Side-chain changes in a nanobody modelled against a Corynebacterium YlxR domain-containing protein

Target, a YlxR domain-containing protein from Corynebacterium (possibly one domain of it): MNQMSDSAVSTADQSPASEEPIRTCIATKTRKPQSQLLRIVLDPSDRSTLVADPRRRAAGRGAWITPTLDALELALKRHAFQRALKVSTPVDAGHVRKYLEAITAPRPDR

Starting nanobody: QVQLVESGGGLVQAEGSLRLSCLVSGDILSTSTMGWYRQAPGKQREFVARINSYDEITYADSVRGRFTISKDNSKKTLYLQMGSLQPEDTAVYYCRLISIDGYWGQGTQVTVSS

Structure prediction before any mutation:
Amino acid sequence: MNQMSDSAVSTADQSPASEEPIRTCIATKTRKPQSQLLRIVLDPSDRSTLVADPRRRAAGRGAWITPTLDALELALKRHAFQRALKVSTPVDAGHVRKYLEAITAPRPDR
Amino acid sequence: QVQLVESGGGLVQAEGSLRLSCLVSGDILSTSTMGWYRQAPGKQREFVARINSYDEITYADSVRGRFTISKDNSKKTLYLQMGSLQPEDTAVYYCRLISIDGYWGQGTQVTVSS
């Protein structure tokens, strides 16, 4: 049952470092720890291309989705990226879709 | 580390044509989102055209119908065919690989004389 690392087991002894930010998936409106979501940003140069940021390295405003193709397509249908990223033009999701396909394909056995 | 090398810029008369090339290091062109951008003197860099890994293409309104983006994966080259060139198309043109790290080429100058 314990999928957590060997991090602290008592909230009384742990400061914010043991707490994970809760984010809202823009597709489903569910709240989840950010480790269960994919961060997505706009390319800063064209402000239209969505870029997957799984290591959360990019500066600026991000949107969070459940990392599934279904969540991506729902967010696109609802124009959720435009609202979350504050753009009014259509977005290009090809980079994110390619990323999600790669992580949902059957993994080679190791 | 990705390297992008543009070529094909130069001086051309109005109504002329020019083809830009961008050689992309590695076997990444077919799985990448690529774009062309330009910067005229005194202006911010602006989007010109983009092609994603599903070959979906987007153009800026100012170039739609005159410019064509394409790629040849076997030659690892992204192209921009520019037709009906006008003086306002004068700019440095940049190739970009769109990713978290984002990569730019060095740029190639296009000058359109009247």

The target site comprised an acidic loop around Asp43 and Asp46, strand residues Val51 and Ala52, a patch running from Asp53 to Ala58, and Asp92 with the helix that follows it. The nanobody approached it mainly through its CDR2 and CDR3 loops, with some framework contacts. Numbering is sequential along each chain and follows no antibody scheme. All structures and outcomes were computed, and none came from a binding experiment.

Round 1. Changing isoleucine 98 to alanine in CDR3 was predicted to stabilize the complex relative to the starting design. Isoleucine had rested against target Asp43 and Thr49, which alanine only brushed. Nanobody Arg96 gained a hydrogen bond to target Ser45, and nanobody Ile100 traded contact with target Ala52 for Ala58. Less bulk may have let the loop settle differently, and alanine was carried forward.

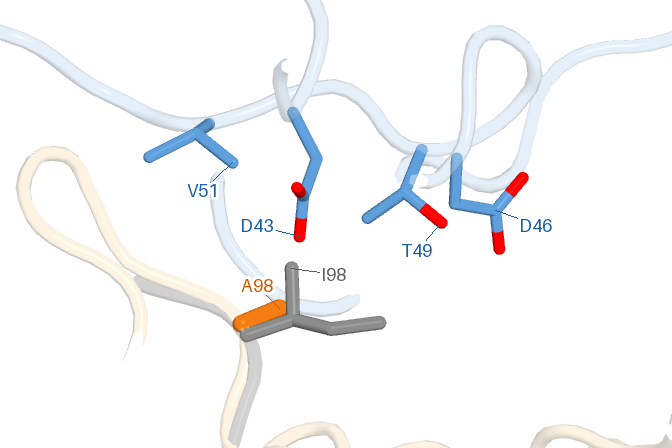
Isoleucine 98 to alanine near target Asp43, Asp46, Thr49 and Val51, with the old side chain gray, the new one orange and target residues blue. Only one of the repeated predictions is pictured each time, with dashes for its possible hydrogen bonds; the discussion ignores those that don't recur across predictions.

Round 2. With tyrosine 54 changed to histidine in CDR2, predicted affinity fell far below that of the best design so far. Tyrosine had lain along target Gly94, Arg97, Lys98 and Glu101, hydrogen bonding to Glu101 and the Lys98 backbone. The variant could not be placed reliably, perhaps because histidine is too short to span this helix face.

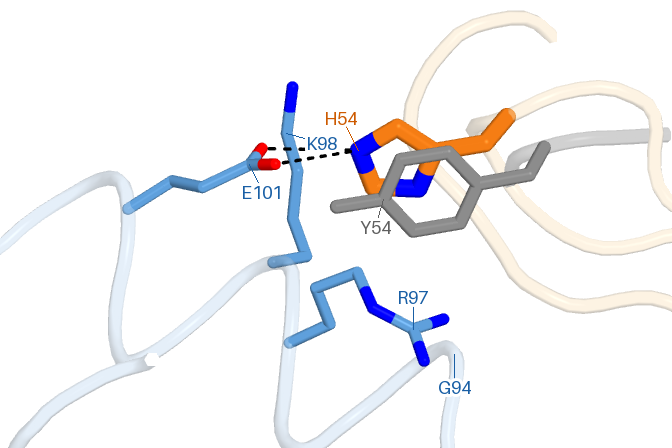
Tyrosine 54 to histidine, with target Gly94, Arg97, Lys98 and Glu101.

Round 3. Asparagine 52 to aspartate in CDR2 and serine 99 to threonine in CDR3 together were predicted to destabilize the complex greatly. No dependable binding mode emerged. Asparagine had hydrogen bonded to target Asp92, which aspartate would probably repel, although the threonine may also have contributed.

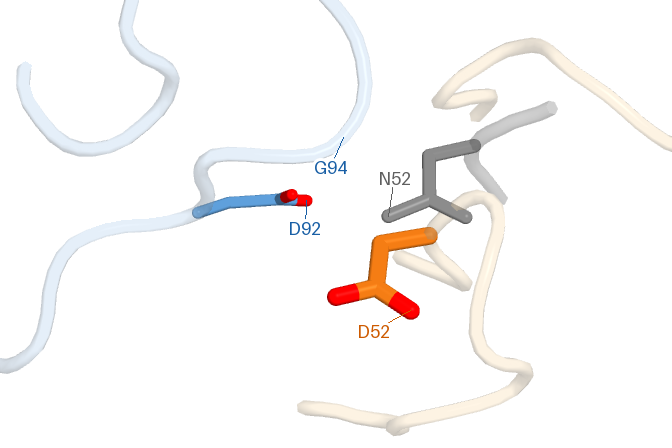
Asparagine 52 to aspartate beside target Asp92 and Gly94.

Round 4. Serine 53 to leucine in CDR2 gave much lower predicted affinity. Serine had only grazed target Gly94 and Lys98, and the variant's position on the target was uncertain. Such light contacts explain little, though room beside the helix may be limited.

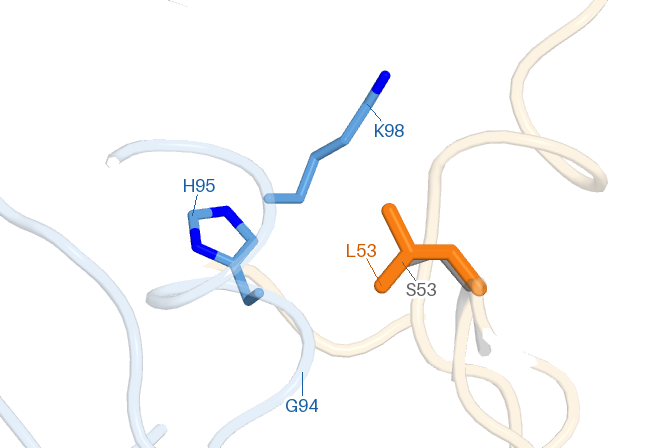
Serine 53 to leucine near target Gly94, His95 and Lys98.

Round 5. Aspartate 101 to leucine in CDR3 lowered predicted affinity sharply. Aspartate had formed a salt bridge with target Arg57, whereas uncharged leucine kept no consistent contact. Losing the charge pair was a plausible cause.

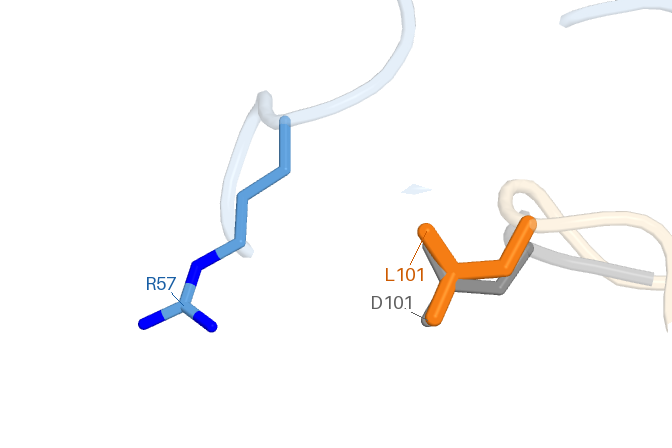
Aspartate 101 to leucine, with target Arg57.

Round 6. Serine 99 to valine was predicted to destabilize the complex severely. Serine had lightly touched target Asp43 and Val51; valine lightly touched Val51 and His95, and nanobody Asn52 lost its contact with target Gly94. These small differences hardly explained the loss, but a branched residue may strain the loop.

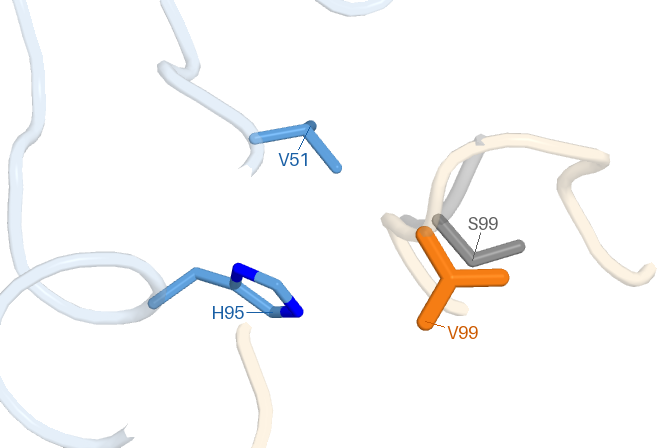
Serine 99 to valine near target Val51 and His95.

Round 7. When arginine 50 in CDR2 was changed to lysine and serine 99 to leucine, predicted affinity fell steeply. No reliable arrangement was found. Arginine had formed salt bridges with target Asp46 and Asp92 and a hydrogen bond with Thr49. Lysine keeps the charge but lacks the broad guanidinium group that can serve several partners, although its effect was inseparable from the leucine's.

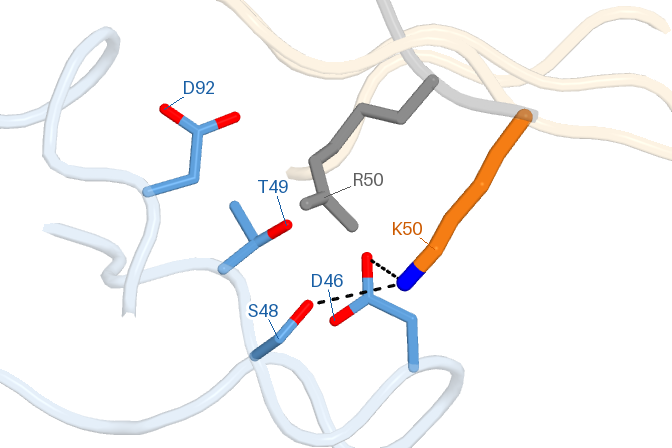
Arginine 50 to lysine among target Asp46, Ser48, Thr49 and Asp92.

Round 8. Predicted affinity was far lower with arginine 50 to phenylalanine and alanine 98 to leucine. The model could not settle on a placement. Phenylalanine cannot pair with the target's aspartates, and leucine restored bulk near target Asp43, so either change could have been responsible.

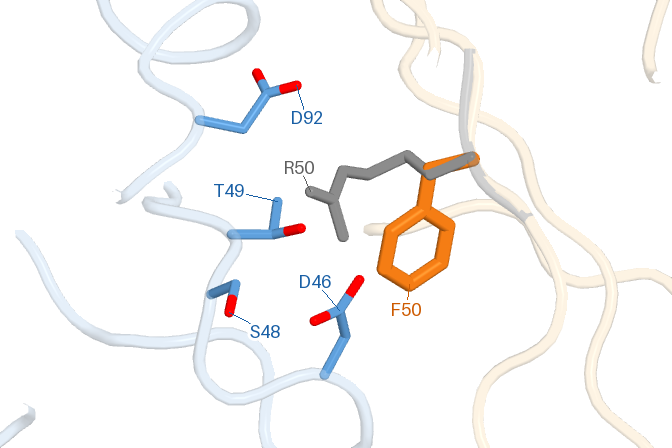
Arginine 50 to phenylalanine, laid onto the earlier design's pose, with target Asp46, Ser48, Thr49 and Asp92.

Round 9. Arginine 50 to serine, made alone, was predicted to destabilize the complex greatly. The variant had no trustworthy binding mode. Short, neutral serine presumably could not link target Asp46 and Asp92, which pointed to arginine as an anchor.

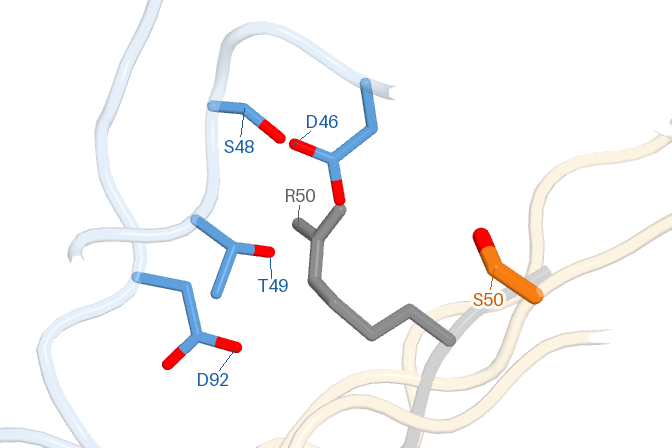
Arginine 50 to serine, with target Asp46, Ser48, Thr49 and Asp92.

Round 10. Alanine 98 to proline with isoleucine 100 to valine, both in CDR3, brought a large fall in predicted affinity. Proline pressed against target Asp43 and Thr49, while valine kept target Asp53 and Ala58 but lost Val51. Nanobody Tyr54 lost its packing against target Lys98, and the salt bridge to target Arg57 disappeared. A stiffer loop, a shorter side chain or both may have disturbed the fit.

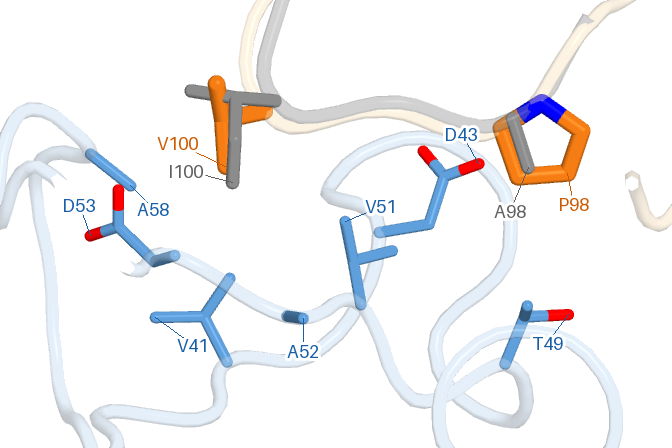
Alanine 98 to proline and isoleucine 100 to valine, with target Asp43, Thr49, Val51, Asp53 and Ala58.

Round 11. Tyrosine 54 to histidine, combined with arginine 96 to serine in CDR3, left predicted affinity much lower. The placement was again unreliable. Arginine had formed a salt bridge with target Asp43 and a hydrogen bond with Ser45, but because histidine alone had already caused a large loss, the cost of removing arginine remained unknown.

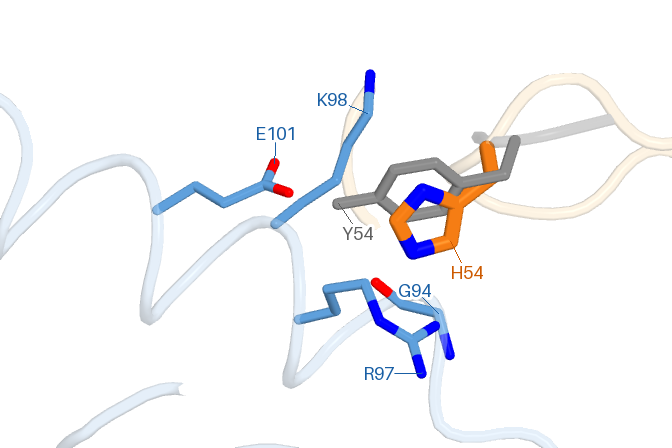
Tyrosine 54 to histidine beside target Gly94, Arg97, Lys98 and Glu101.

Round 12. With serine 99 changed to glycine and isoleucine 100 to leucine, predicted affinity rose above that of the best design so far. The glycine backbone hydrogen bonded to target Asp43, which serine had only skimmed, and leucine kept isoleucine's contacts with target Val51, Asp53 and Ala58. Nanobody Arg50 added a hydrogen bond to target Ser48. Glycine's flexibility may have brought the backbone closer, but neither change was tested alone. Both were carried forward.

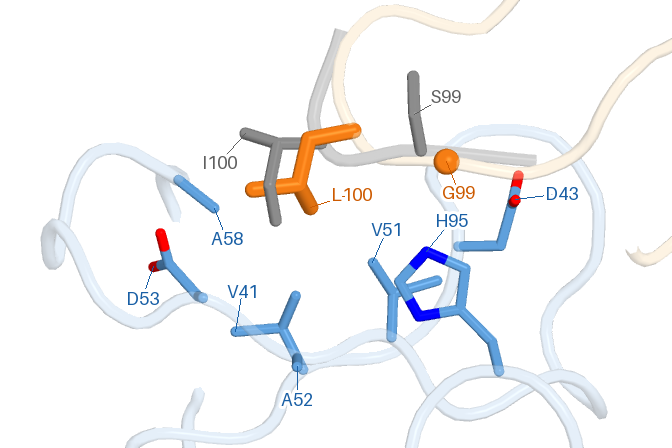
Serine 99 to glycine and isoleucine 100 to leucine, with target Asp43, Val51, Asp53 and Ala58.

Round 13. Asparagine 52 to leucine was predicted to destabilize the complex severely compared with the round 12 design. No reliable placement resulted. Asparagine had contacted target Asp92 and Gly94; leucine is similar in size but cannot hydrogen bond to Asp92, suggesting that the amide mattered.

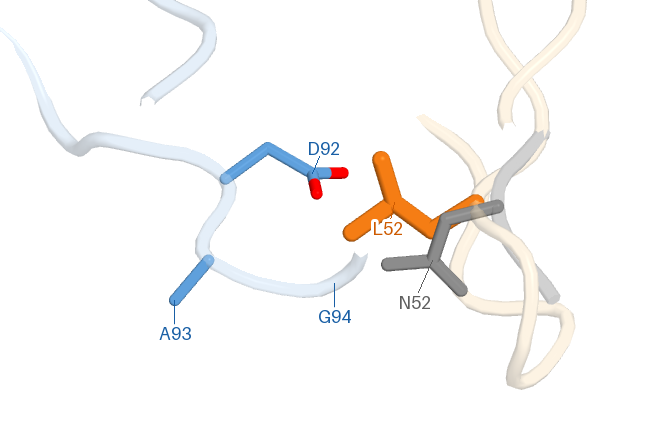
Asparagine 52 to leucine, laid onto the earlier design's pose, with target Asp92, Ala93 and Gly94.

Round 14. Arginine 50 to tyrosine gave far lower predicted affinity. The binding mode became uncertain. A single hydroxyl on a neutral ring was probably no substitute for arginine's bonds to target Asp46, Ser48, Thr49 and Asp92.

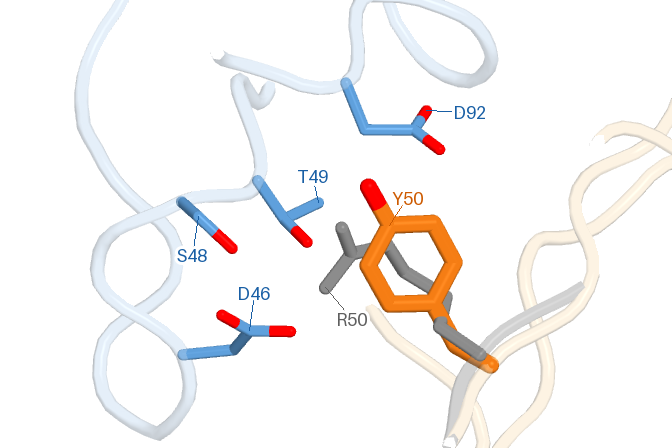
Arginine 50 to tyrosine, laid onto the earlier design's pose, with target Asp46, Ser48, Thr49 and Asp92.

Round 15. Predicted affinity fell sharply after asparagine 52 to histidine and glycine 99 to arginine. The variant could not be positioned with confidence. Histidine may have fitted poorly against target Asp92, or arginine may have crowded the backbone's approach to target Asp43.

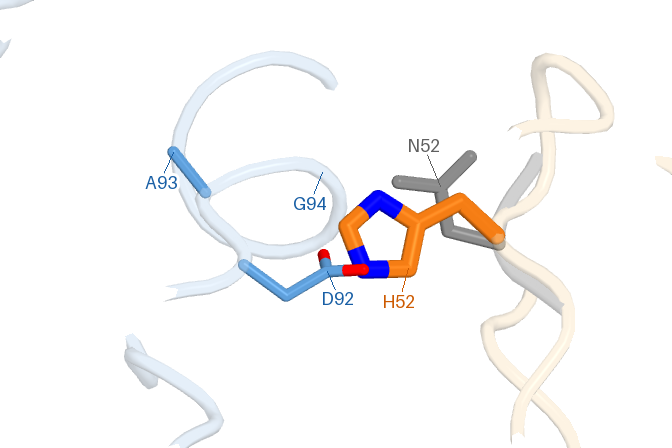
Asparagine 52 to histidine, laid onto the earlier design's pose, near target Asp92, Ala93 and Gly94.

Round 16. Threonine 33 to asparagine in CDR1, with glycine 99 to asparagine, was predicted to destabilize the complex greatly. No clear binding mode was obtained. Threonine had only grazed target Gly94 and His95, whereas glycine had bonded to target Asp43, making position 99 the likelier, though unproven, cause.

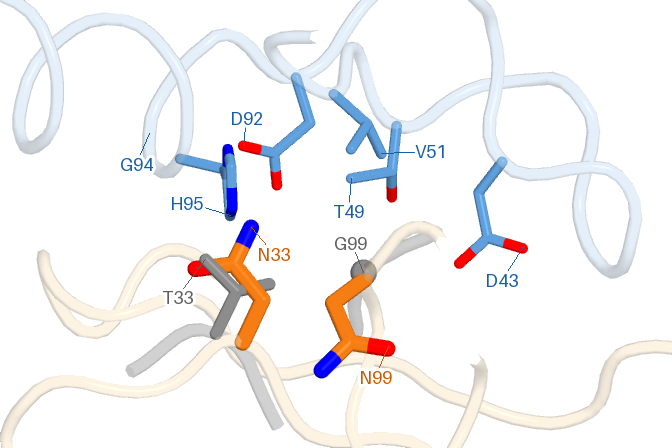
Threonine 33 to asparagine and glycine 99 to asparagine, with target Asp43, Val51, Gly94 and His95.

Round 17. Alanine 98 to glycine lowered predicted affinity. Alanine's light contacts with target Thr49 and His95 disappeared, leaving only Asp43, and nanobody Asn52 no longer rested on target Gly94. The methyl group may have filled a small space or steadied a loop that already held a glycine.

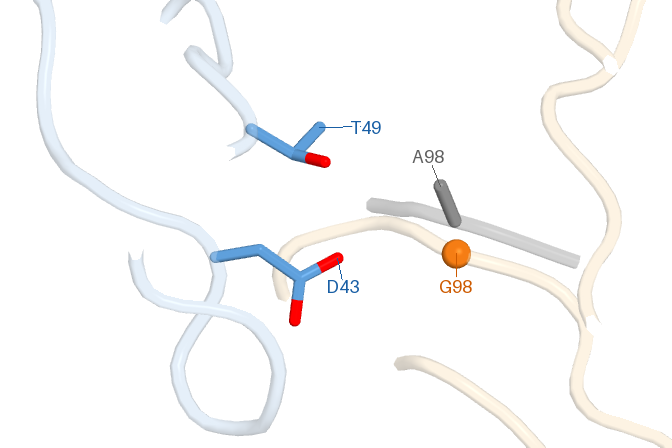
Alanine 98 to glycine near target Asp43 and Thr49.

Round 18. With serine 53 changed to aspartate and leucine 100 to threonine, predicted affinity was far lower. Aspartate packed against target Gly94, His95 and Lys98 and hydrogen bonded to the His95 backbone. Threonine, however, lost target Val51, and nanobody Arg50 lost its bond to target Ser48. Reduced hydrophobic contact may have outweighed the additions, though the two changes were not separated.

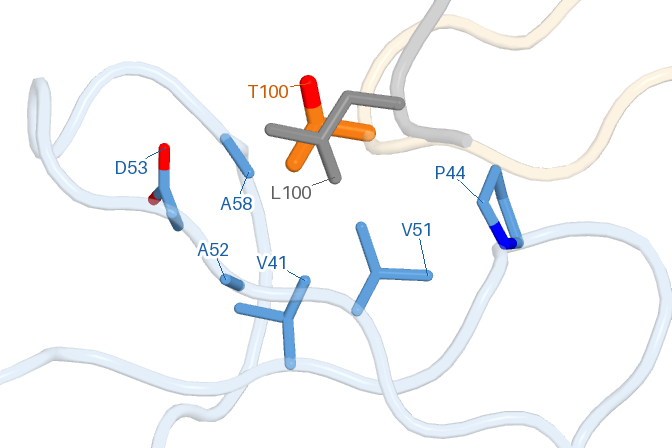
Leucine 100 to threonine, with target Val41, Val51, Asp53 and Ala58.

The best design overall came from round 12 and carried Ala98, Gly99 and Leu100. Its interface was modelled with confidence, and its predicted affinity was far higher than that of the starting design.

Final nanobody: QVQLVESGGGLVQAEGSLRLSCLVSGDILSTSTMGWYRQAPGKQREFVARINSYDEITYADSVRGRFTISKDNSKKTLYLQMGSLQPEDTAVYYCRLAGLDGYWGQGTQVTVSS

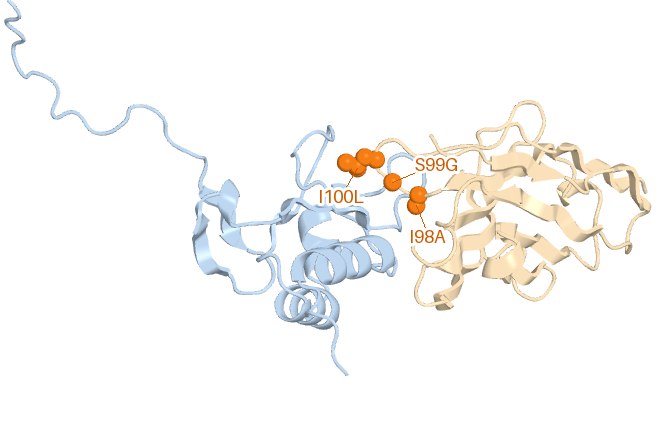
The final complex, with the target pale blue, the nanobody pale orange and the side chains that differ from the start as orange spheres.

The predictions favored a binder with arginine at position 50 to bridge target Asp46 and Asp92, a neutral amide at 52 to bond with Asp92, and tyrosine at 54 to cover the helix. Nanobody Tyr37, Arg96 and Trp104 added contacts with the acidic loop, although none was varied alone. Aspartate was preferred to leucine at 101, even though its salt bridge to target Arg57 was not among the final model's contacts.

In CDR3, the predictions favored alanine at 98 over both isoleucine and glycine, and glycine at 99 paired with leucine at 100, a hydrophobic side chain long enough to reach target Val51. They argued against removing the charge at 50, losing the hydrogen bond at 52, shortening the ring system at 54, and placing leucine at 53 or valine at 99. Shorter side chains at 100 also fared poorly, though only in combination with other changes.